The binder covered a largely helical surface of a STAS/SEC14 domain-containing protein from Rhodospirillales, where aromatic and aliphatic side chains lay among polar and charged ones. All structures and binding outcomes described here were computed predictions, not measurements.

Target sequence: MPFTVHNEAEGLWVTLTGFAVPYEFQEVALATATHPDRARHRYHLLDFTDIDHDALFALTEAIGVSHAAKSREIFGDRENPKFTGLISPHEKMQTVFQVFIDSDPRPPGHVIQRFTTVKQARTWIRERLAGDGSENAG

Starting sequence of the 74-residue minibinder: MSEENKEIVKELKEIRNELVKLEKAKARAIKDLSENGEDKELAARYIKILDKEELELHDEIWEITKAIRKIKKQ

Predicted starting complex, target first:
């Protein structure tokens, strides 16, 4: 599988590398939805920074719409709210992210935002976690 | 894991492998057509055909996956 799930104390960072195919976005969604530590996770960072440039050619709007619909079946209205960051430096990937966000399979309380760098996404996560007022989050 | 579950997982892996091959062929065809770009209308039609084939395999594997994992149980 051309993705790796990095389990963190309060979330998941998923990195996709190599020739990631559109079906594997669905595998990522399933991996996050069924993770044994999902109850403690407050965020998911889905990081496409290092996918092969050639894989971007397989990404079409029709594929993005299809994956948004399938993701809605996975998550439904009853998942714990999470902050989801979608990360890529490539404009073509940002367009696909926006199609997914606009199709919004997420219940109330879930927030999805897109970023060009992982550093921007982590800053956003820290602000959200600090905004909850937790002294332990630091 | 039961032997029935192992056989279903093997079938899913085989369908996934077919899908990966199709998606790689699609990506190569799109790249080649983009670089050689002589008939953009014909290229667009070919890409739509590949998208449709790809989506049909996605739907097939997705229905099996949902049944195994009992996702979105009614």
């Amino acid at each position: 599988m051309p993705f790796t799930v990095h389990n963190e104390a309060e979330g998941l960072w998923v990195t996709l590398t190599g020739f990631a195919v559109p079906y594997e976005f669905q595998e990522v969604a399933l991996a996050t939805a069924t993770h044994p530590d999902r109850a403690r996770h407050r965020y998911h960072l889905l990081d496409f920074t290092d996918i092969d440039h050639d894989a971007l050619f397989a990404l079409t709007e029709a594929i993005g719409v299809s994956h948004a619909a399938k993701s809605r079946e996975i998550f439904g209205d009853r998942e714990n709210p999470k902050f989801t960051g979608l990360i890529s430096p490539h404009e073509k990937m940002q367009t696909v992210f926006q199609v997914f966000i606009d199709s919004d399979p997420r219940p109330p309380g879930h927030v999805i935002q897109r970023f060009t760098t992982v550093k921007q996404a982590r800053t956003w996560i820290r602000e959200r976690l600090a905004g909850d007022g937790s002294e332990n989050a630091g | 894991m039961s032997e029935e579950n192992k056989e279903i997982v093997k079938e899913l892996k085989e369908i996934r492998n077919e899908l990966v091959k199709l998606e790689k062929a699609k990506a190569r065809a799109i790249k080649d057509l983009s670089e050689n770009g002589e008939d953009k209308e014909l290229a667009a039609r070919y890409i739509k055909i590949l998208d449709k084939e790809e989506l049909e395999l996605h739907d097939e594997i997705w229905e099996i996956t949902k049944a195994i994992r009992k996702i979105k149980k009614q």

Each mutant was built on the running best and compared with it. The starting design had no reliably modelled position on the target.

Arg16 to Asn and Lys31 to Glu in helix 1, with Asp59 to Glu in helix 2, made predicted binding weaker. Together they made the binder more negative, but neither design was placed reliably enough for contacts to explain the result.

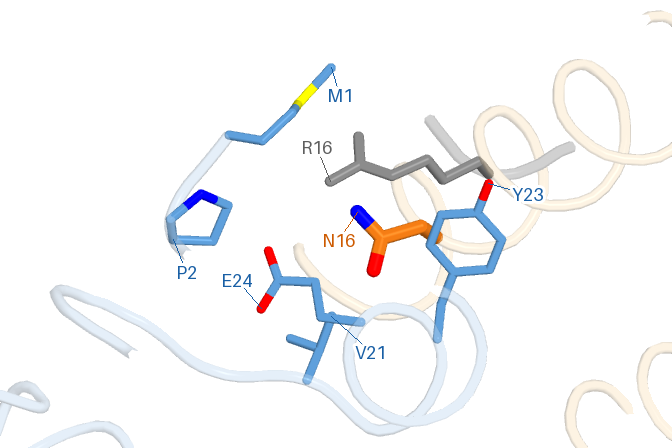
Arg16 to Asn, with the old side chain in gray, the new one in orange, and target residues including Val21, Tyr23 and Glu24 in blue. The close-ups each come from a single predicted structure, whose polar contacts are dashed; the discussion ignores those that don't recur across predictions.

The predicted affinity of the Lys26 to Tyr mutant, set against the running best, came out behind. An aromatic ring replaced a charge on helix 1, and the binder still lacked a dependable placement.

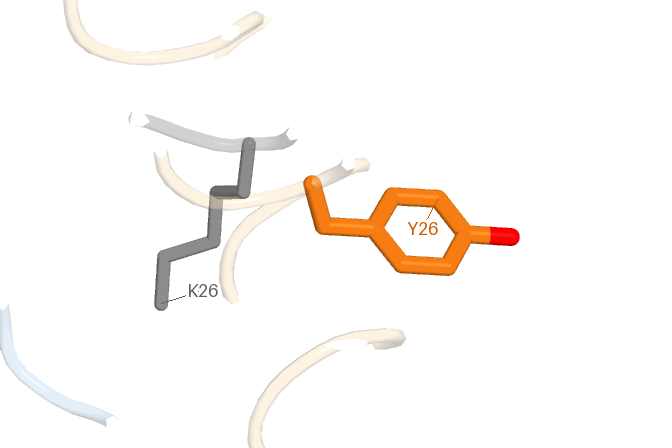
Lys26 to Tyr, with the old binder laid onto the new pose and no target residue near enough to draw.

Ile15 to Val pushed predicted binding upward and was carried forward. The binder now took a defined position, although this helix 1 residue, shorter by one carbon, made no consistent contact with the target. The effect may have been indirect, perhaps through packing within the binder.

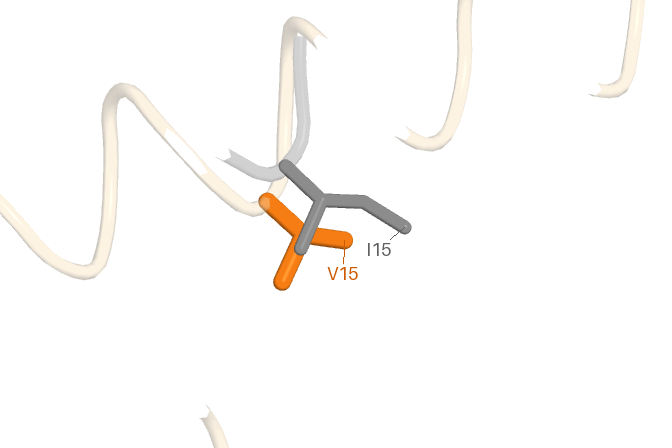
Ile15 to Val, with no target residue near enough to draw.

The mutant combining Ala27 to Met, Glu54 to Ile and His58 to Val was predicted to bind far less tightly than the running best. Binder Ala27 on helix 1 had rested against target Phe57 and Ala58. On helix 2, Glu54 had met target Ile63, and His58 target Pro22 and Tyr23. The mutant could not be placed reliably. Methionine may have crowded a close fit, but its effect was not isolated.

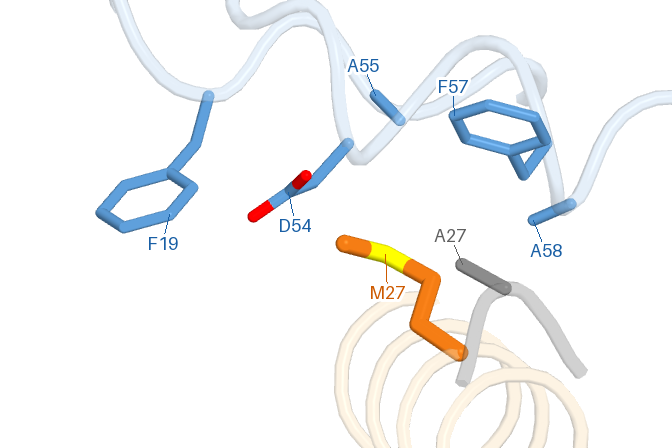
Ala27 to Met beside target Phe19, Phe57 and Ala58.

With Glu23 to Arg, Ser34 to Gln and Asp51 to Pro, binding was expected to be severely compromised. Binder Glu23 on helix 1 had lain against target Val21 and Pro22 and hydrogen-bonded to the backbone of target Tyr23. Binder Ser34 and Asp51 had only grazed target Phe57 and Thr60, respectively. The binding mode became uncertain, plausibly because arginine could not keep that hydrogen bond or because proline disturbed helix 2.

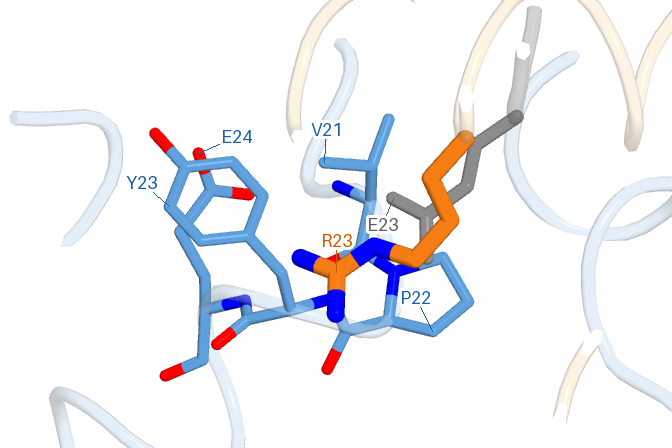
Glu23 to Arg, laid onto the earlier pose, beside target Val21, Pro22, Tyr23 and Glu24.

Glu23 to Arg, Ala27 to Ser and Glu54 to Asp made modelled binding much weaker, and again no clear placement emerged. Serine put a hydroxyl where alanine had met nonpolar target Phe57 and Ala58, and aspartate shortened the side chain that had reached target Ile63. Both mutants carrying Arg23 fared badly, which cast suspicion on the charge reversal without isolating it.

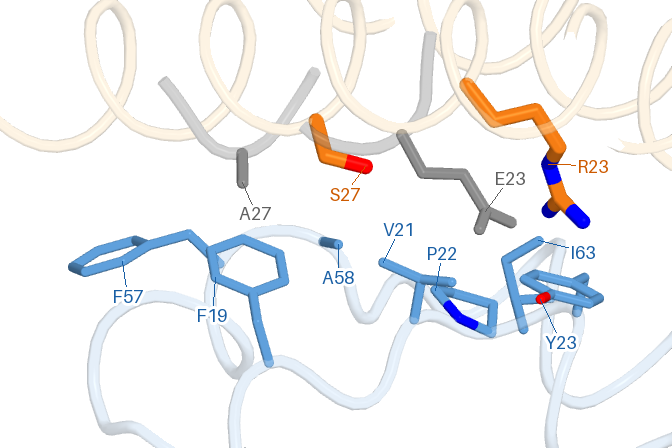
Glu23 to Arg and Ala27 to Ser, laid onto the earlier pose, near target Val21, Pro22, Tyr23, Phe57 and Ala58.

The computed affinity of the Thr65 to Met mutant came out behind that of the running best. The threonine, on helix 2, had only brushed target Leu30. A longer nonpolar chain could in principle have extended that contact, but the mutant had no trustworthy placement, and the cause remained unclear.

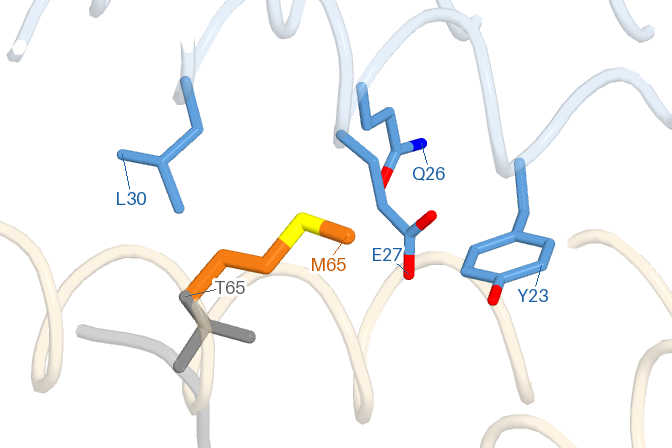
Thr65 to Met beside target Tyr23, Gln26, Glu27 and Leu30.

Arg28 to Phe, Glu54 to Asn and His58 to Tyr pushed predicted binding sharply upward, and all three were carried forward. On helix 1, Phe28 met target Phe19, whereas the arginine had had no consistent partner. Binder Asn54 only skimmed target Phe57, Ala58 and Ile63. Binder Tyr58 kept the histidine's contacts with target Pro22 and Tyr23 and added Gln26, Ile63, Ser66, His67 and Lys70. It also hydrogen-bonded to target His67 and made a backbone hydrogen bond with target Gln26.

Elsewhere, binder Asp51 settled against target Thr60 and binder Asp59 gained a hydrogen bond to target Ser66, while binder Leu19 and Lys26 left target Tyr23 and Ala58, respectively. The larger, hydroxyl-tipped ring plausibly filled the space between two target helices better than histidine, although the gain could not be assigned to one mutation.

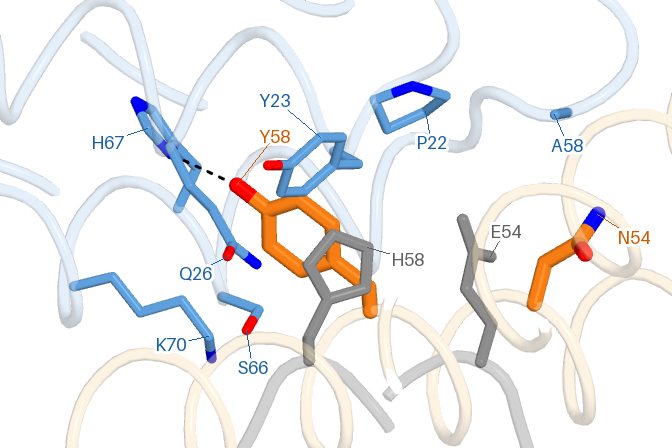
His58 to Tyr and Glu54 to Asn among target Pro22, Tyr23, Gln26, Ala58, Ser66, His67 and Lys70.

Taken alone, Asn54 to Gln was predicted to give looser binding than the running best. The longer amide pressed more firmly on target Ile63, and binder Arg16 gained a salt bridge with target Glu24. However, binder Val20, Ala27 and Asp51 lost their respective contacts with target Tyr23, Phe57 and Thr60. The extra methylene may have displaced packing elsewhere.

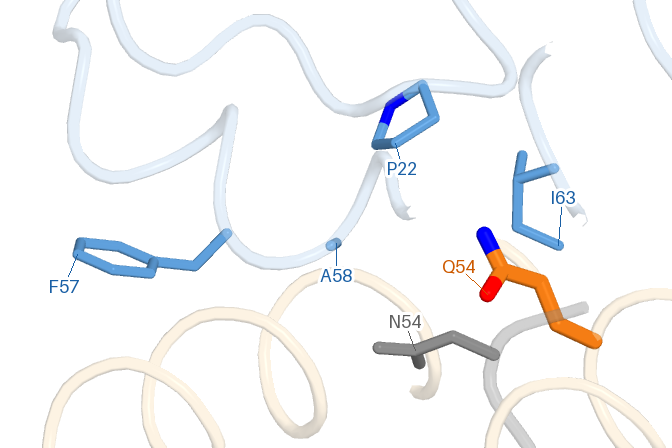
Asn54 to Gln beside target Pro22, Phe57, Ala58 and Ile63.

With Asp59 to Gly, predicted binding was badly compromised. The aspartate had formed a hydrogen bond with target Ser66 and a salt bridge with target Lys70, and without it the binder's position became uncertain. Glycine offered no side chain for either interaction and may also have loosened helix 2.

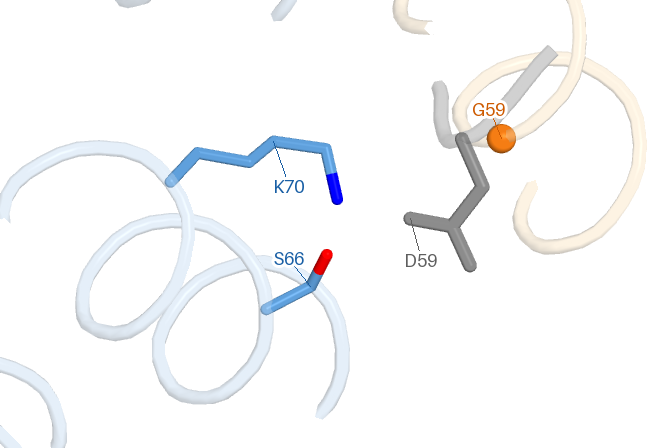
Asp59 to Gly, laid onto the earlier pose, beside target Ser66 and Lys70.

Lys24 to Tyr made predicted binding much weaker. Like the lysine, this helix 1 tyrosine lay against target Phe19 and Val21, and it added a hydrogen bond to the Phe19 backbone. Binder Ala27 lost contact with target Phe57, but the contacts did not readily explain so large a decline.

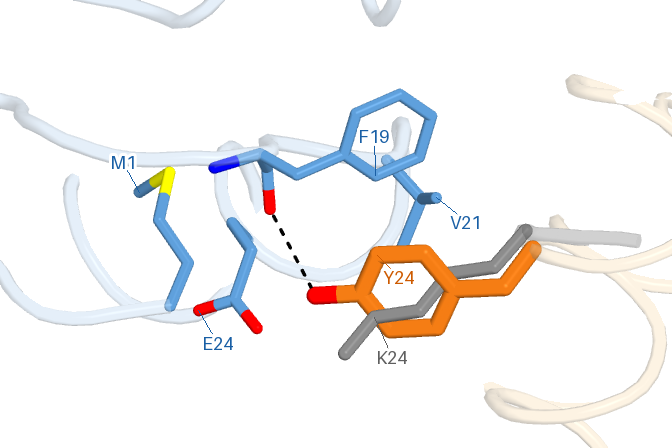
Lys24 to Tyr beside target Met1, Phe19, Val21 and Glu24.

Set against the running best, the Glu23 to Leu mutant came out behind in modelled affinity. Leucine kept the contact with target Val21 but lost target Pro22 and the hydrogen bond to the Tyr23 backbone. Binder Ala27 also parted from target Phe19, and binder Tyr58 from target Tyr23. The site appeared to favor a hydrogen-bond acceptor over a purely nonpolar chain.

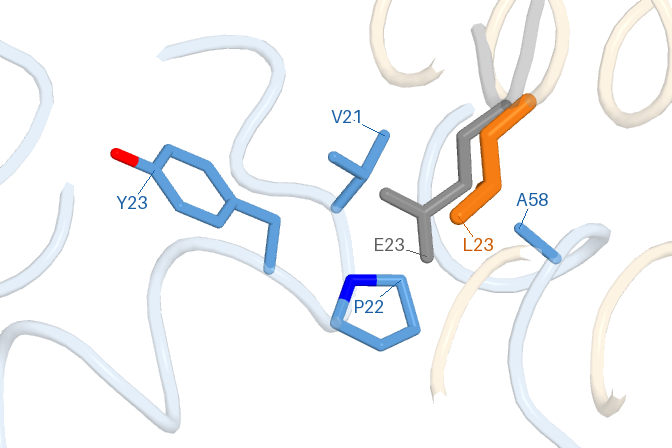
Glu23 to Leu beside target Val21, Pro22, Tyr23 and Ala58.

Trp62 to Met pushed predicted binding steeply downward. The helix 2 tryptophan had spanned target Gln26, Leu30, Lys70, Glu73 and Ile74 and hydrogen-bonded to Glu73. Of these, methionine retained only Gln26, Lys70 and Ile74. Binder Thr65 gained a hydrogen bond to target Gln26, while binder Tyr58 lost its own. A thin, flexible chain probably could not replace the broad indole and its NH donor.

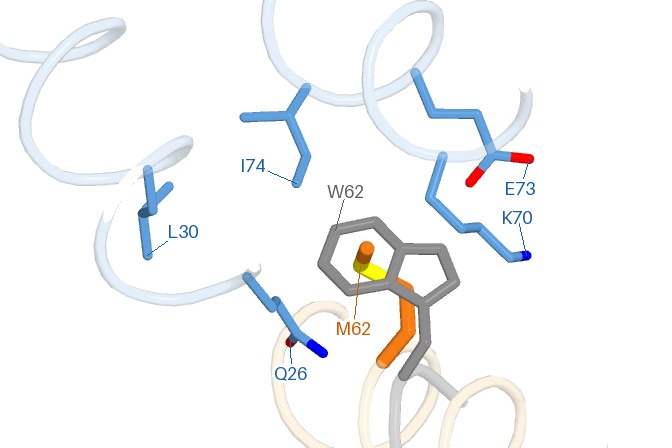
Trp62 to Met among target Gln26, Leu30, Lys70, Glu73 and Ile74.

The mutant carrying Arg16 to Gln, Lys31 to Glu and Leu55 to Phe was expected to bind far less tightly than the running best. Binder Gln16 lost the arginine's salt bridge with target Glu27 and most of its contact with target Tyr23. Binder Glu31 put a like charge beside target Asp54, the lysine's former salt-bridge partner, and no longer reached target Phe57. On helix 2, Phe55 kept target Ala62 but exchanged Ile63 for Ser66. Poorer charge pairing was a likely contributor, though inseparable from the packing changes.

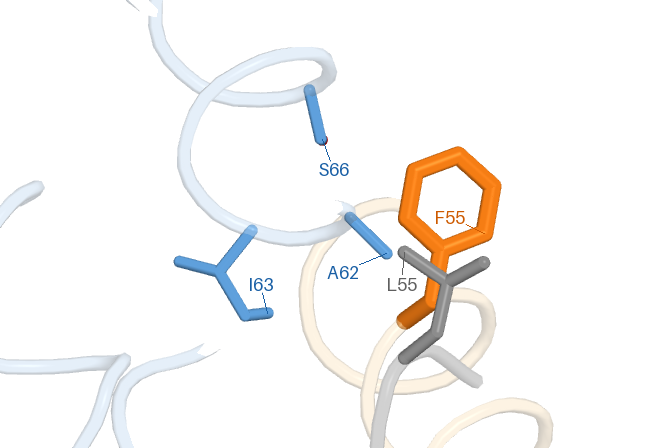
Leu55 to Phe beside target Ala62, Ile63 and Ser66.

With Asn54 to His, Tyr58 to His and Arg69 to Val, computed binding was greatly compromised. Binder His54 lay against target Pro22, and Val69 on helix 2 met target Ile74 instead of Leu30. Binder His58 hydrogen-bonded to target Gln26 and kept Pro22 and Ile63, but lost Tyr23, Ser66, His67 and Lys70. Binder Asp59 also lost its salt bridge. This fitted an important role for the tyrosine without proving one.

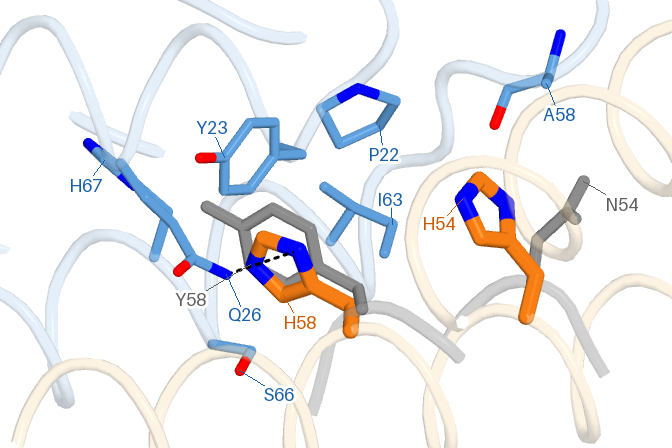
Tyr58 to His and Asn54 to His near target Pro22, Tyr23, Gln26, Ile63, Ser66 and His67.

Lys24 to Asn, Lys31 to Arg and Ile61 to Val made predicted binding much weaker, and the binder moved on the target. Its Asn24 left target Phe19 and Val21 for a glancing contact with Ile63. Binder Arg31, although still positive, lost the bridge to target Asp54 and only grazed Val65. On helix 2, Val61 met target Phe19 instead of Tyr23. Binder Arg16 also lost its salt bridge, suggesting a disruption that extended beyond the mutated sites.

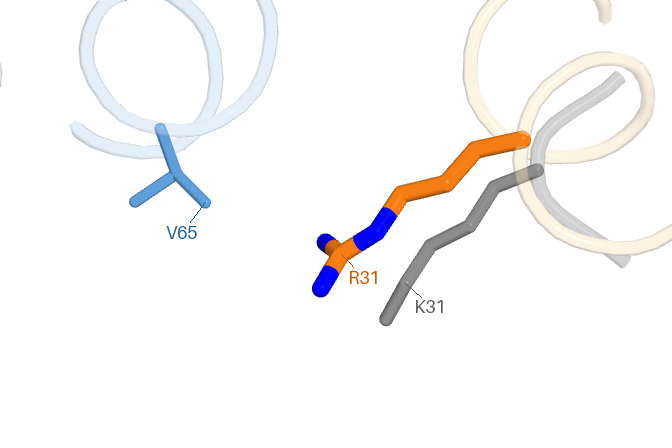
Lys31 to Arg near target Val65, with the old binder laid onto the new pose.

The best design overall carried Ile15 to Val, Arg28 to Phe, Glu54 to Asn and His58 to Tyr. It was predicted to bind far better than the starting design, and its interface was modelled with confidence.

Final sequence: MSEENKEIVKELKEVRNELVKLEKAKAFAIKDLSENGEDKELAARYIKILDKENLELYDEIWEITKAIRKIKKQ

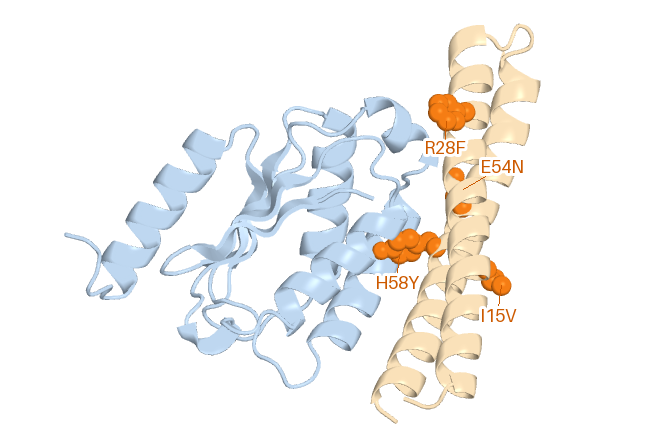
The final complex, with the target in pale blue, the binder in pale orange and the side chains that differ from the start as orange spheres.

On binder helix 2, the predictions favored large aromatics able to hydrogen-bond: Tyr58 reaching target His67, and Trp62 spanning target Leu30 and Glu73. Beside them they favored an acidic Asp59 facing target Ser66 and Lys70, and asparagine over glutamine at binder position 54. Binder Leu55 and Ile61 supplied nonpolar packing, and binder Lys66 paired with target Glu73.

On helix 1, they favored valine at position 15, glutamate at 23 for the target Tyr23 backbone, and lysine over tyrosine at 24. Less directly, combined mutations supported a small Ala27 against target Phe57 and Ala58, an aromatic Phe28 against target Phe19, and the binder's Arg16 and Lys31 opposite target Glu27 and Asp54. The predictions disfavored mutants that removed or reversed paired charges, shrank the helix 2 aromatics, enlarged binder residue 27, or put glycine or proline into helix 2.